# An antibody against Cyclonatronum acylphosphatase

A histidine near the end of a helix, with a glutamate beside it, was the landmark of this site on acylphosphatase from Cyclonatronum. The binder was an antibody Fv, with a heavy chain (HC) and a light chain (LC), each numbered sequentially. All structures and effects on binding came from computation, and none was measured.

Target sequence: MNKELSIATAARVKVEGRVQGVGFRYFVYRFAKRNDITGWVRNLDDGSVEAHFEGPEQKIGQIIQLCHEGPVGSNVKKVSVEEKQPTHQWDEFSFRYE

Starting antibody: VH: QVQLVESGGGVVQPGRSLRLSCAASGFTFSDYSMHWVRQTPDRGLEWVAIIRRNGNNKFYADSVKGRFTISRDNYKNTLYLQMNSLRAEDTAVYFCARNLEPGSPDRVPGYWGQGTLVTVSS VL: DIQMTQSPSTLSASVGDRVTITCRASQSTYSQLAWYQQKPGKAPKLLIYKASTLQTGVPSRFSGSGSGTEFTLTISGLQPDDFVTYYCLQDLTDNTFGQGTKVEIK

Here is the predicted structure of the unmutated complex.
Amino acid sequence: MNKELSIATAARVKVEGRVQGVGFRYFVYRFAKRNDITGWVRNLDDGSVEAHFEGPEQKIGQIIQLCHEGPVGSNVKKVSVEEKQPTHQWDEFSFRYE
Amino acid sequence: QVQLVESGGGVVQPGRSLRLSCAASGFTFSDYSMHWVRQTPDRGLEWVAIIRRNGNNKFYADSVKGRFTISRDNYKNTLYLQMNSLRAEDTAVYFCARNLEPGSPDRVPGYWGQGTLVTVSS
Amino acid sequence: DIQMTQSPSTLSASVGDRVTITCRASQSTYSQLAWYQQKPGKAPKLLIYKASTLQTGVPSRFSGSGSGTEFTLTISGLQPDDFVTYYCLQDLTDNTFGQGTKVEIK
Repeated sequence: MNKELSIATAARVKVEGRVQGVGFRYFVYRFAKRNDITGWVRNLDDGSVEAHFEGPEQKIGQIIQLCHEGPVGSNVKKVSVEEKQPTHQWDEFSFRYE
Repeated sequence: QVQLVESGGGVVQPGRSLRLSCAASGFTFSDYSMHWVRQTPDRGLEWVAIIRRNGNNKFYADSVKGRFTISRDNYKNTLYLQMNSLRAEDTAVYFCARNLEPGSPDRVPGYWGQGTLVTVSS
Repeated sequence: DIQMTQSPSTLSASVGDRVTITCRASQSTYSQLAWYQQKPGKAPKLLIYKASTLQTGVPSRFSGSGSGTEFTLTISGLQPDDFVTYYCLQDLTDNTFGQGTKVEIK
């Protein structure tokens, strides 16, 4: 019952730096799957990583902070966050290739 | 037990450089992200920079980007701040701080040193 | 950058009072908000993180609440050592402190 009363929220995130080809998308994916976060992550043509996260407010804050950390071998220079309203369009977290 | 001791502060002219050091003890230095935070009486606390545990990921406040470089030596348990092209508004007490928890994605300065004063004036 | 605005800037109170300090963020920090106490001539000391989690060793008269854009620090039963300055910090991205709240003895 308390989980159903948790505030759901969403974020669109862009991560800049040496963040492609370093396992960044999988790094984010693992946390999302363990923490009731739905949405997607993808590489952008400009070398950045973009993600959309929907889930419990505390977990969304944590995955944004995880994006600042990055995996071993990455160099995260900037994390940009846009607050979104949850759309409930996704029932899991997945890789997006476009 | 956690101890952080800043050094290298002093009086310098505008446009010059200064390097701050922070000696760490009482914890496993290489497990923690580290911060620099500065303070003036009229502007209060201003976060300056963070460096991740392995030294690869660094973030800077916009006010110091391109001029300051945070770095660390995990063998010497020492955090550094290289401050180039110093300006009068960089005058402050500079604190180093350990991030609160190891392996946490948080960016919370948890334990702080006593600070070192940097004065930039003609 | 997420801008943090504390209110009030100065607060007068007596020993034993309950006081509340507010931080407002220019955009949601979700639950990524910390509170610090700073005594004159000393470094800041962490009190609360993740909006409401009490740091180890901090007295239970301190509590934090809020999420999104509005957060409060409550001190129940002010003690003599509590008449100092308090700061909030958002740690979601590009870390930003509030301007501080000085708690003064009435």

Residues labelled HC or LC belong to the antibody, and the rest to the target. At the start, the HC loops gathered around H68 and E69, while the LC covered the helix back to E57 and the neighbouring strands. Each candidate was compared with the parent sequence, meaning the leading design at that point.

## The LC loops and the acidic patch

We began with LC S28R and LC S31W in CDR-L1, where the serines only grazed the target, the first at E83 and the second at E57 and Q58. The pair was predicted to be advantageous and entered the parent sequence. LC R28 formed salt bridges with E57 and E83, and LC W31 lay against E4. Charge pairing probably helped, although the two mutations were not separated.

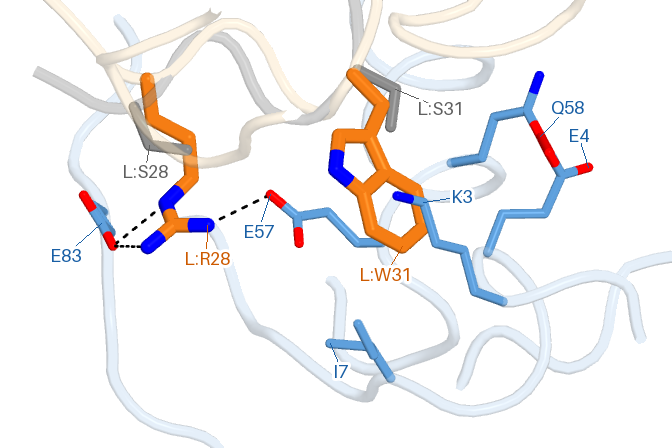
LC S28R and LC S31W near E4, E57 and E83, with old side chains gray, new ones orange and target residues blue. Only one of the repeated predictions is pictured each time, with dashes for its possible hydrogen bonds; the text counts only contacts that most of the models share.

Next came HC S104R with LC Y30F. The serine had hydrogen-bonded to E69, and the tyrosine had rested on T9, E57, I60, G61 and I64. Predicted binding was essentially unchanged, so the parent sequence stayed. The arginine hardly reached E69, while the phenylalanine still covered I60 and I64, suggesting that the ring mattered more than its hydroxyl.

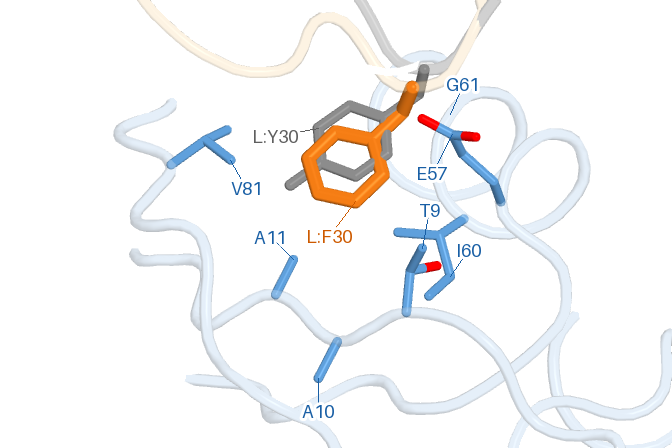
LC Y30F beside A10, A11, E57 and I60.

LC Y30V altered that same tyrosine, and its partner LC K50L replaced a CDR-L2 lysine lying against Q58. This candidate was a far poorer predicted binder and was dropped. No reliable pose emerged. Valine may have been too short to cover the isoleucines, but losing a positive charge near an acidic surface could also have hurt.

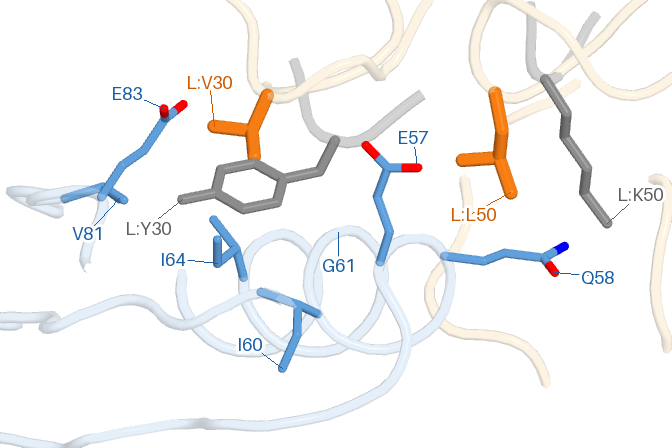
LC Y30V and LC K50L, with E57, Q58, I60 and I64.

Then LC Y30R put a charge on that patch, while HC R107Q changed a CDR-H3 arginine that was only brushing Q65. The combination was predicted to destabilize the complex and was set aside. LC R30 made a salt bridge with E57, and HC Q107 hydrogen-bonded to H68, but position 30 no longer covered I64, and both HC R52's salt bridge and HC S104's hydrogen bond to E69 vanished. The new polar contacts apparently did not repay the losses.

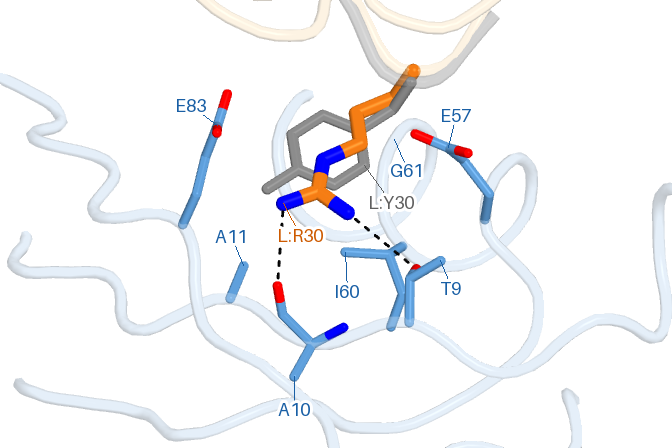
LC Y30R among T9, A10, E57 and I60.

## The helix around Q65, H68 and E69

LC D91H was a single mutation in CDR-L3, where the aspartate held Q65 through its backbone. It was predicted to stabilize the complex and joined the parent sequence. The backbone bond persisted, HC R107 gained a hydrogen bond to H68, and HC F59 moved onto V76 and K77, though several contacts with E69 were lost. Removing a negative charge facing an acidic site may have helped, but the contacts gave no clear explanation.

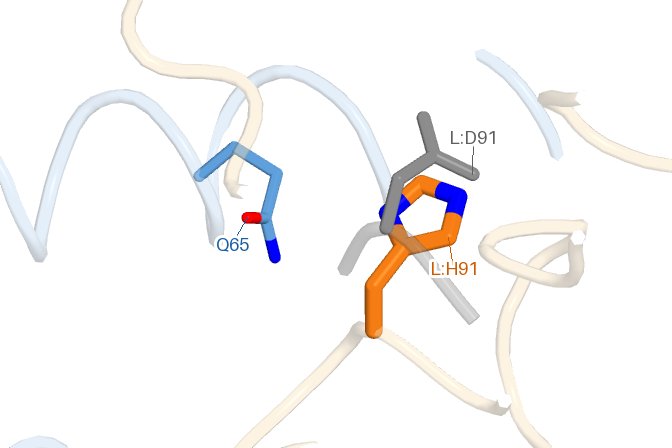
LC D91H next to Q65.

HC F59E replaced the CDR-H2 ring lying on H68, V76 and K77, and LC D94L changed a residue without lasting target contact. Together they were predicted to be tolerated, with no gain, and were not kept. The glutamate hydrogen-bonded to H68, perhaps offsetting the lost packing, while the leucine stayed clear of the target.

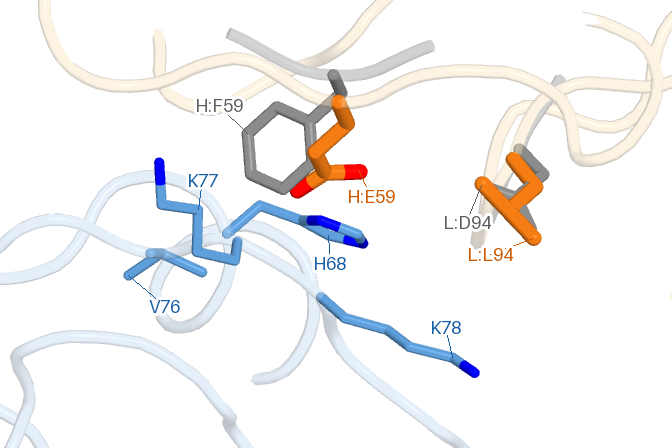
HC F59E and LC D94L, with H68, V76 and K77.

The following candidate combined HC F59L, at that same ring, with HC P105L, at a proline resting on Q65 and L66. A poorer predicted binder resulted, and it went no further. HC L105 kept the proline's partners, but HC L59 scarcely met H68 or K77. It plausibly lost the ring's packing without supplying glutamate's hydrogen bond, and removing the proline may also have loosened CDR-H3.

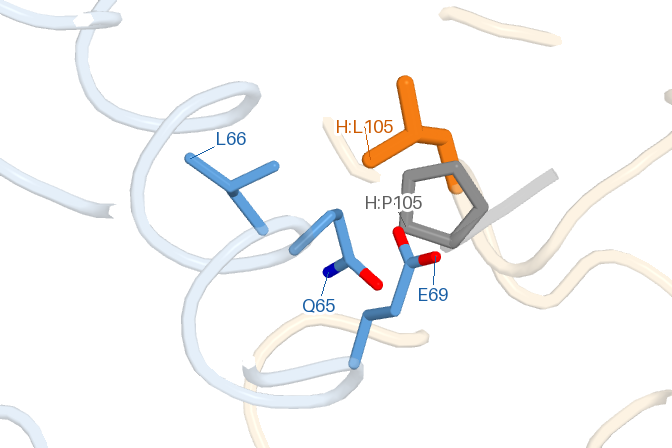
HC P105L against Q65, L66 and E69.

LC Y30F returned, now with HC R52K. The tyrosine had been hydrogen-bonding to the A10 backbone and covering A11, E57, I60 and I64, while the arginine only skimmed Q65, H68 and E69. The prediction hardly moved, and the parent sequence stood. Lysine lay on H68 and paired with E69, and phenylalanine kept most of the packing, so both seemed to preserve the essential chemistry.

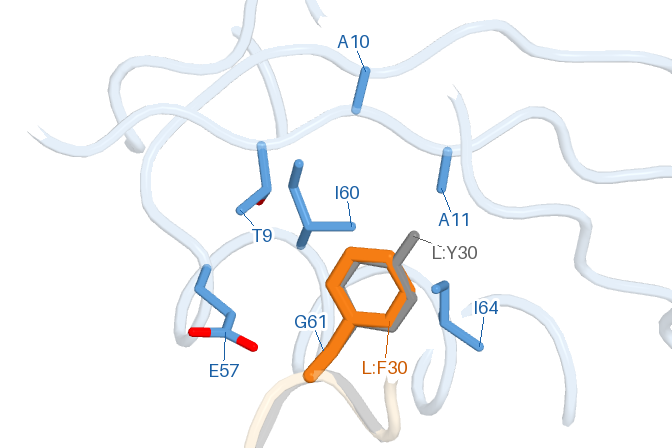
LC Y30F with A10, A11, E57, I60 and I64.

HC N57R, on its own, lengthened a CDR-H2 residue that hydrogen-bonded to the E69 backbone. It was predicted to be damaging and was discarded. The arginine bonded to the backbones of both E69 and G70, but HC F59 lost H68, V76 and K77. The longer side chain probably shifted the loop at its neighbour's expense.

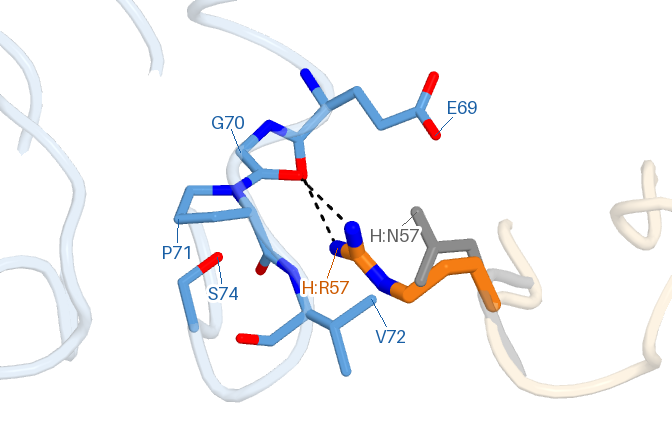
HC N57R near E69 and G70, with the old binder laid onto the new pose.

With LC Q32Y, we looked at a glutamine lying over G61 and Q65. This was predicted to be neutral and was not adopted. Tyrosine covered the same residues, probably because glycine left room for a ring without offering it much more to grip.

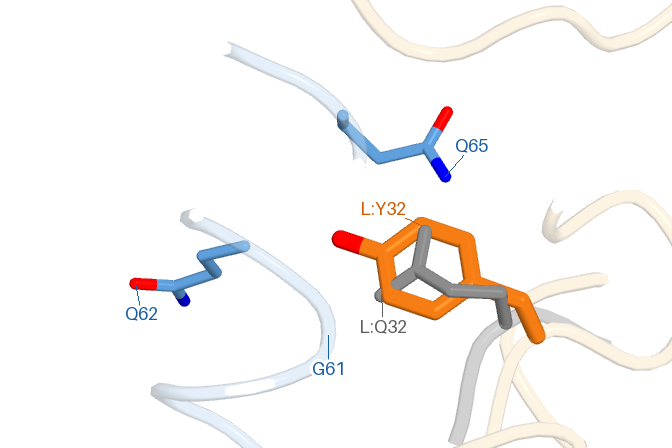
LC Q32Y over G61, Q62 and Q65.

HC F59E then reappeared, again replacing the ring on H68, V76 and K77, this time with HC L100P at a CDR-H3 position lacking stable target contact. The prediction was for a more stable complex, and both mutations entered the parent sequence. HC E59 hydrogen-bonded to H68, and HC N57 settled against N75. The proline stayed off the target but may have stiffened its loop. Since the earlier pairing of HC F59E was neutral, the partner mutation probably mattered, though neither was tried alone.

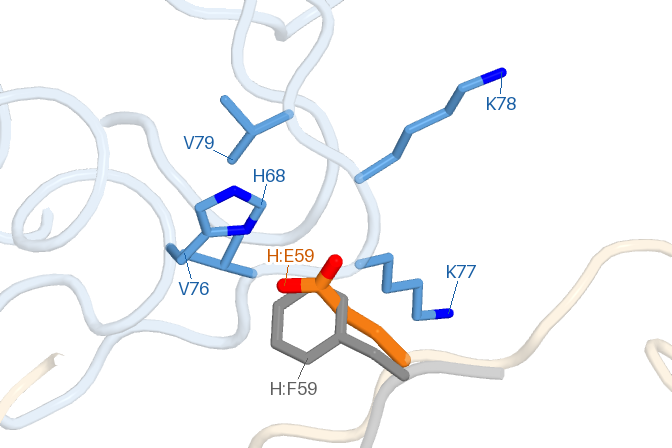
HC F59E facing H68, V76 and K77.

## The two ends of the interface

LC R28D reversed the charge that paired with E57 and E83, and LC L92Q changed a leucine resting on I64 and V81. These mutations were predicted to be severely damaging and were rejected. The glutamine kept the leucine's contacts, including backbone bonds to Q65 and H68. The aspartate, however, faced both glutamates, making repulsion the likeliest cause.

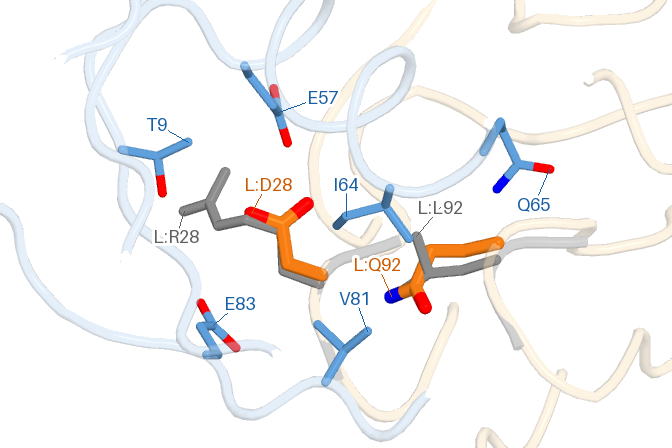
LC R28D and LC L92Q, with E57, E83, I64 and V81.

At the other end, HC R52T shortened a side chain lying on H68 and E69, while HC K58W replaced a lysine at the fringe of N75, V76 and K77. The candidate was a poorer predicted binder, so the parent sequence remained. Threonine lost steady contact, and tryptophan stayed peripheral. Given the earlier result with lysine, position 52 seemed to need reach and perhaps positive charge.

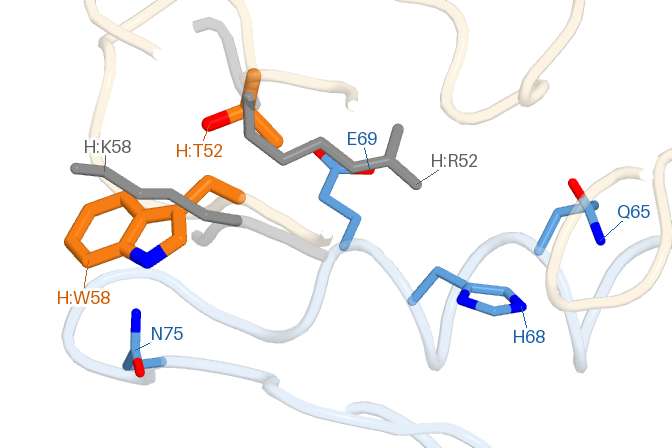
HC R52T and HC K58W, with H68, E69 and N75.

HC R107I and LC Y30Q changed the arginine holding Q65 and H68 and the tyrosine on A10, A11, E57 and I60. They were predicted to destabilize the complex greatly and were not retained. Isoleucine kept only Q65, glutamine made just glancing contacts, and LC R28 lost its salt bridge to E57. Both ends of the interface had probably weakened together.

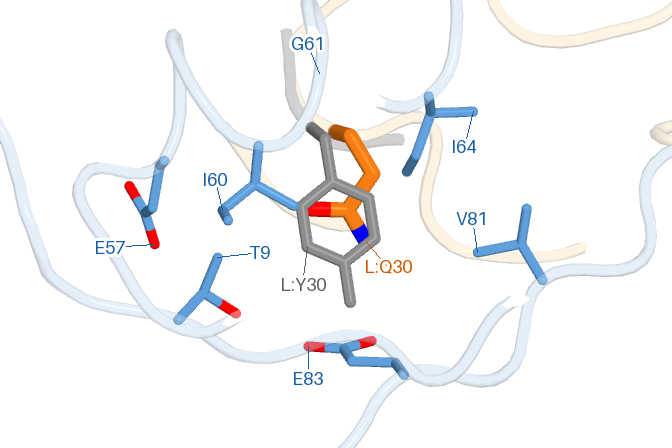
LC Y30Q near T9, E57, I60 and I64.

HC R107F replaced that same arginine, alongside LC T93S at a threonine only lightly touching H68 and V79. This pair was predicted to be damaging and was left behind. Phenylalanine lay on Q65 and E69 but gave up H68, and HC P105 slipped off Q65 and E69. Serine gained a hydrogen bond to H68, which apparently did not compensate.

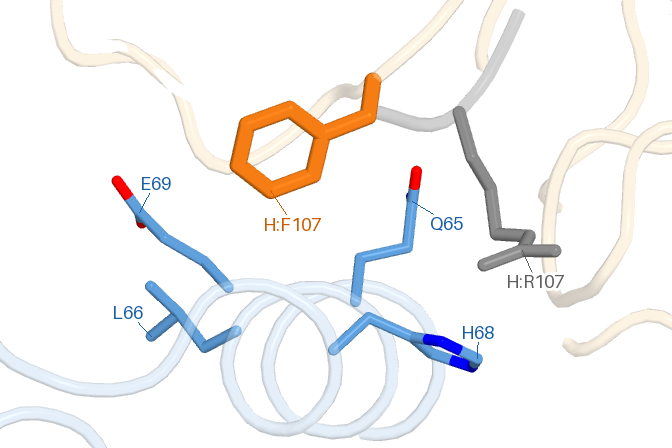
HC R107F beside Q65, H68 and E69.

## The whole interface

The best design carried LC S28R, LC S31W, LC D91H, HC F59E and HC L100P. It was a far better predicted binder than the start, with a confidently modelled interface in which LC W31 now lay on E57 and Q58.

Final antibody: VH: QVQLVESGGGVVQPGRSLRLSCAASGFTFSDYSMHWVRQTPDRGLEWVAIIRRNGNNKEYADSVKGRFTISRDNYKNTLYLQMNSLRAEDTAVYFCARNPEPGSPDRVPGYWGQGTLVTVSS VL: DIQMTQSPSTLSASVGDRVTITCRASQRTYWQLAWYQQKPGKAPKLLIYKASTLQTGVPSRFSGSGSGTEFTLTISGLQPDDFVTYYCLQHLTDNTFGQGTKVEIK

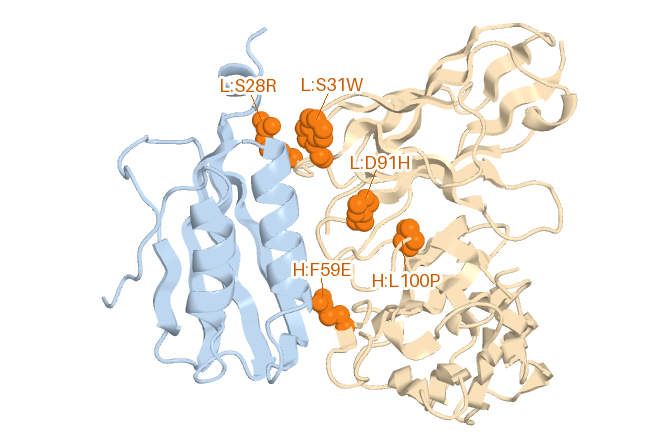
The final complex, with the target pale blue, the antibody pale orange and side chains differing from the start as orange spheres.

So what did this target want? Most mutations came in pairs, which limits what we can assign to each. On the LC, the predictions favored arginine at 28 between E57 and E83, an aromatic ring at 30 over A11 and I60, and histidine over aspartate at 91. Either glutamine or tyrosine suited 32.

On the HC, they favored a long basic side chain at 52 beside H68 and E69, a compact asparagine at 57, and arginine at 107. They also favored glutamate at 59, bonded to H68, when accompanied by proline at 100. They argued against negative charge facing the acidic patch, a nonaromatic residue at LC 30, and new contacts gained by displacing a neighbour.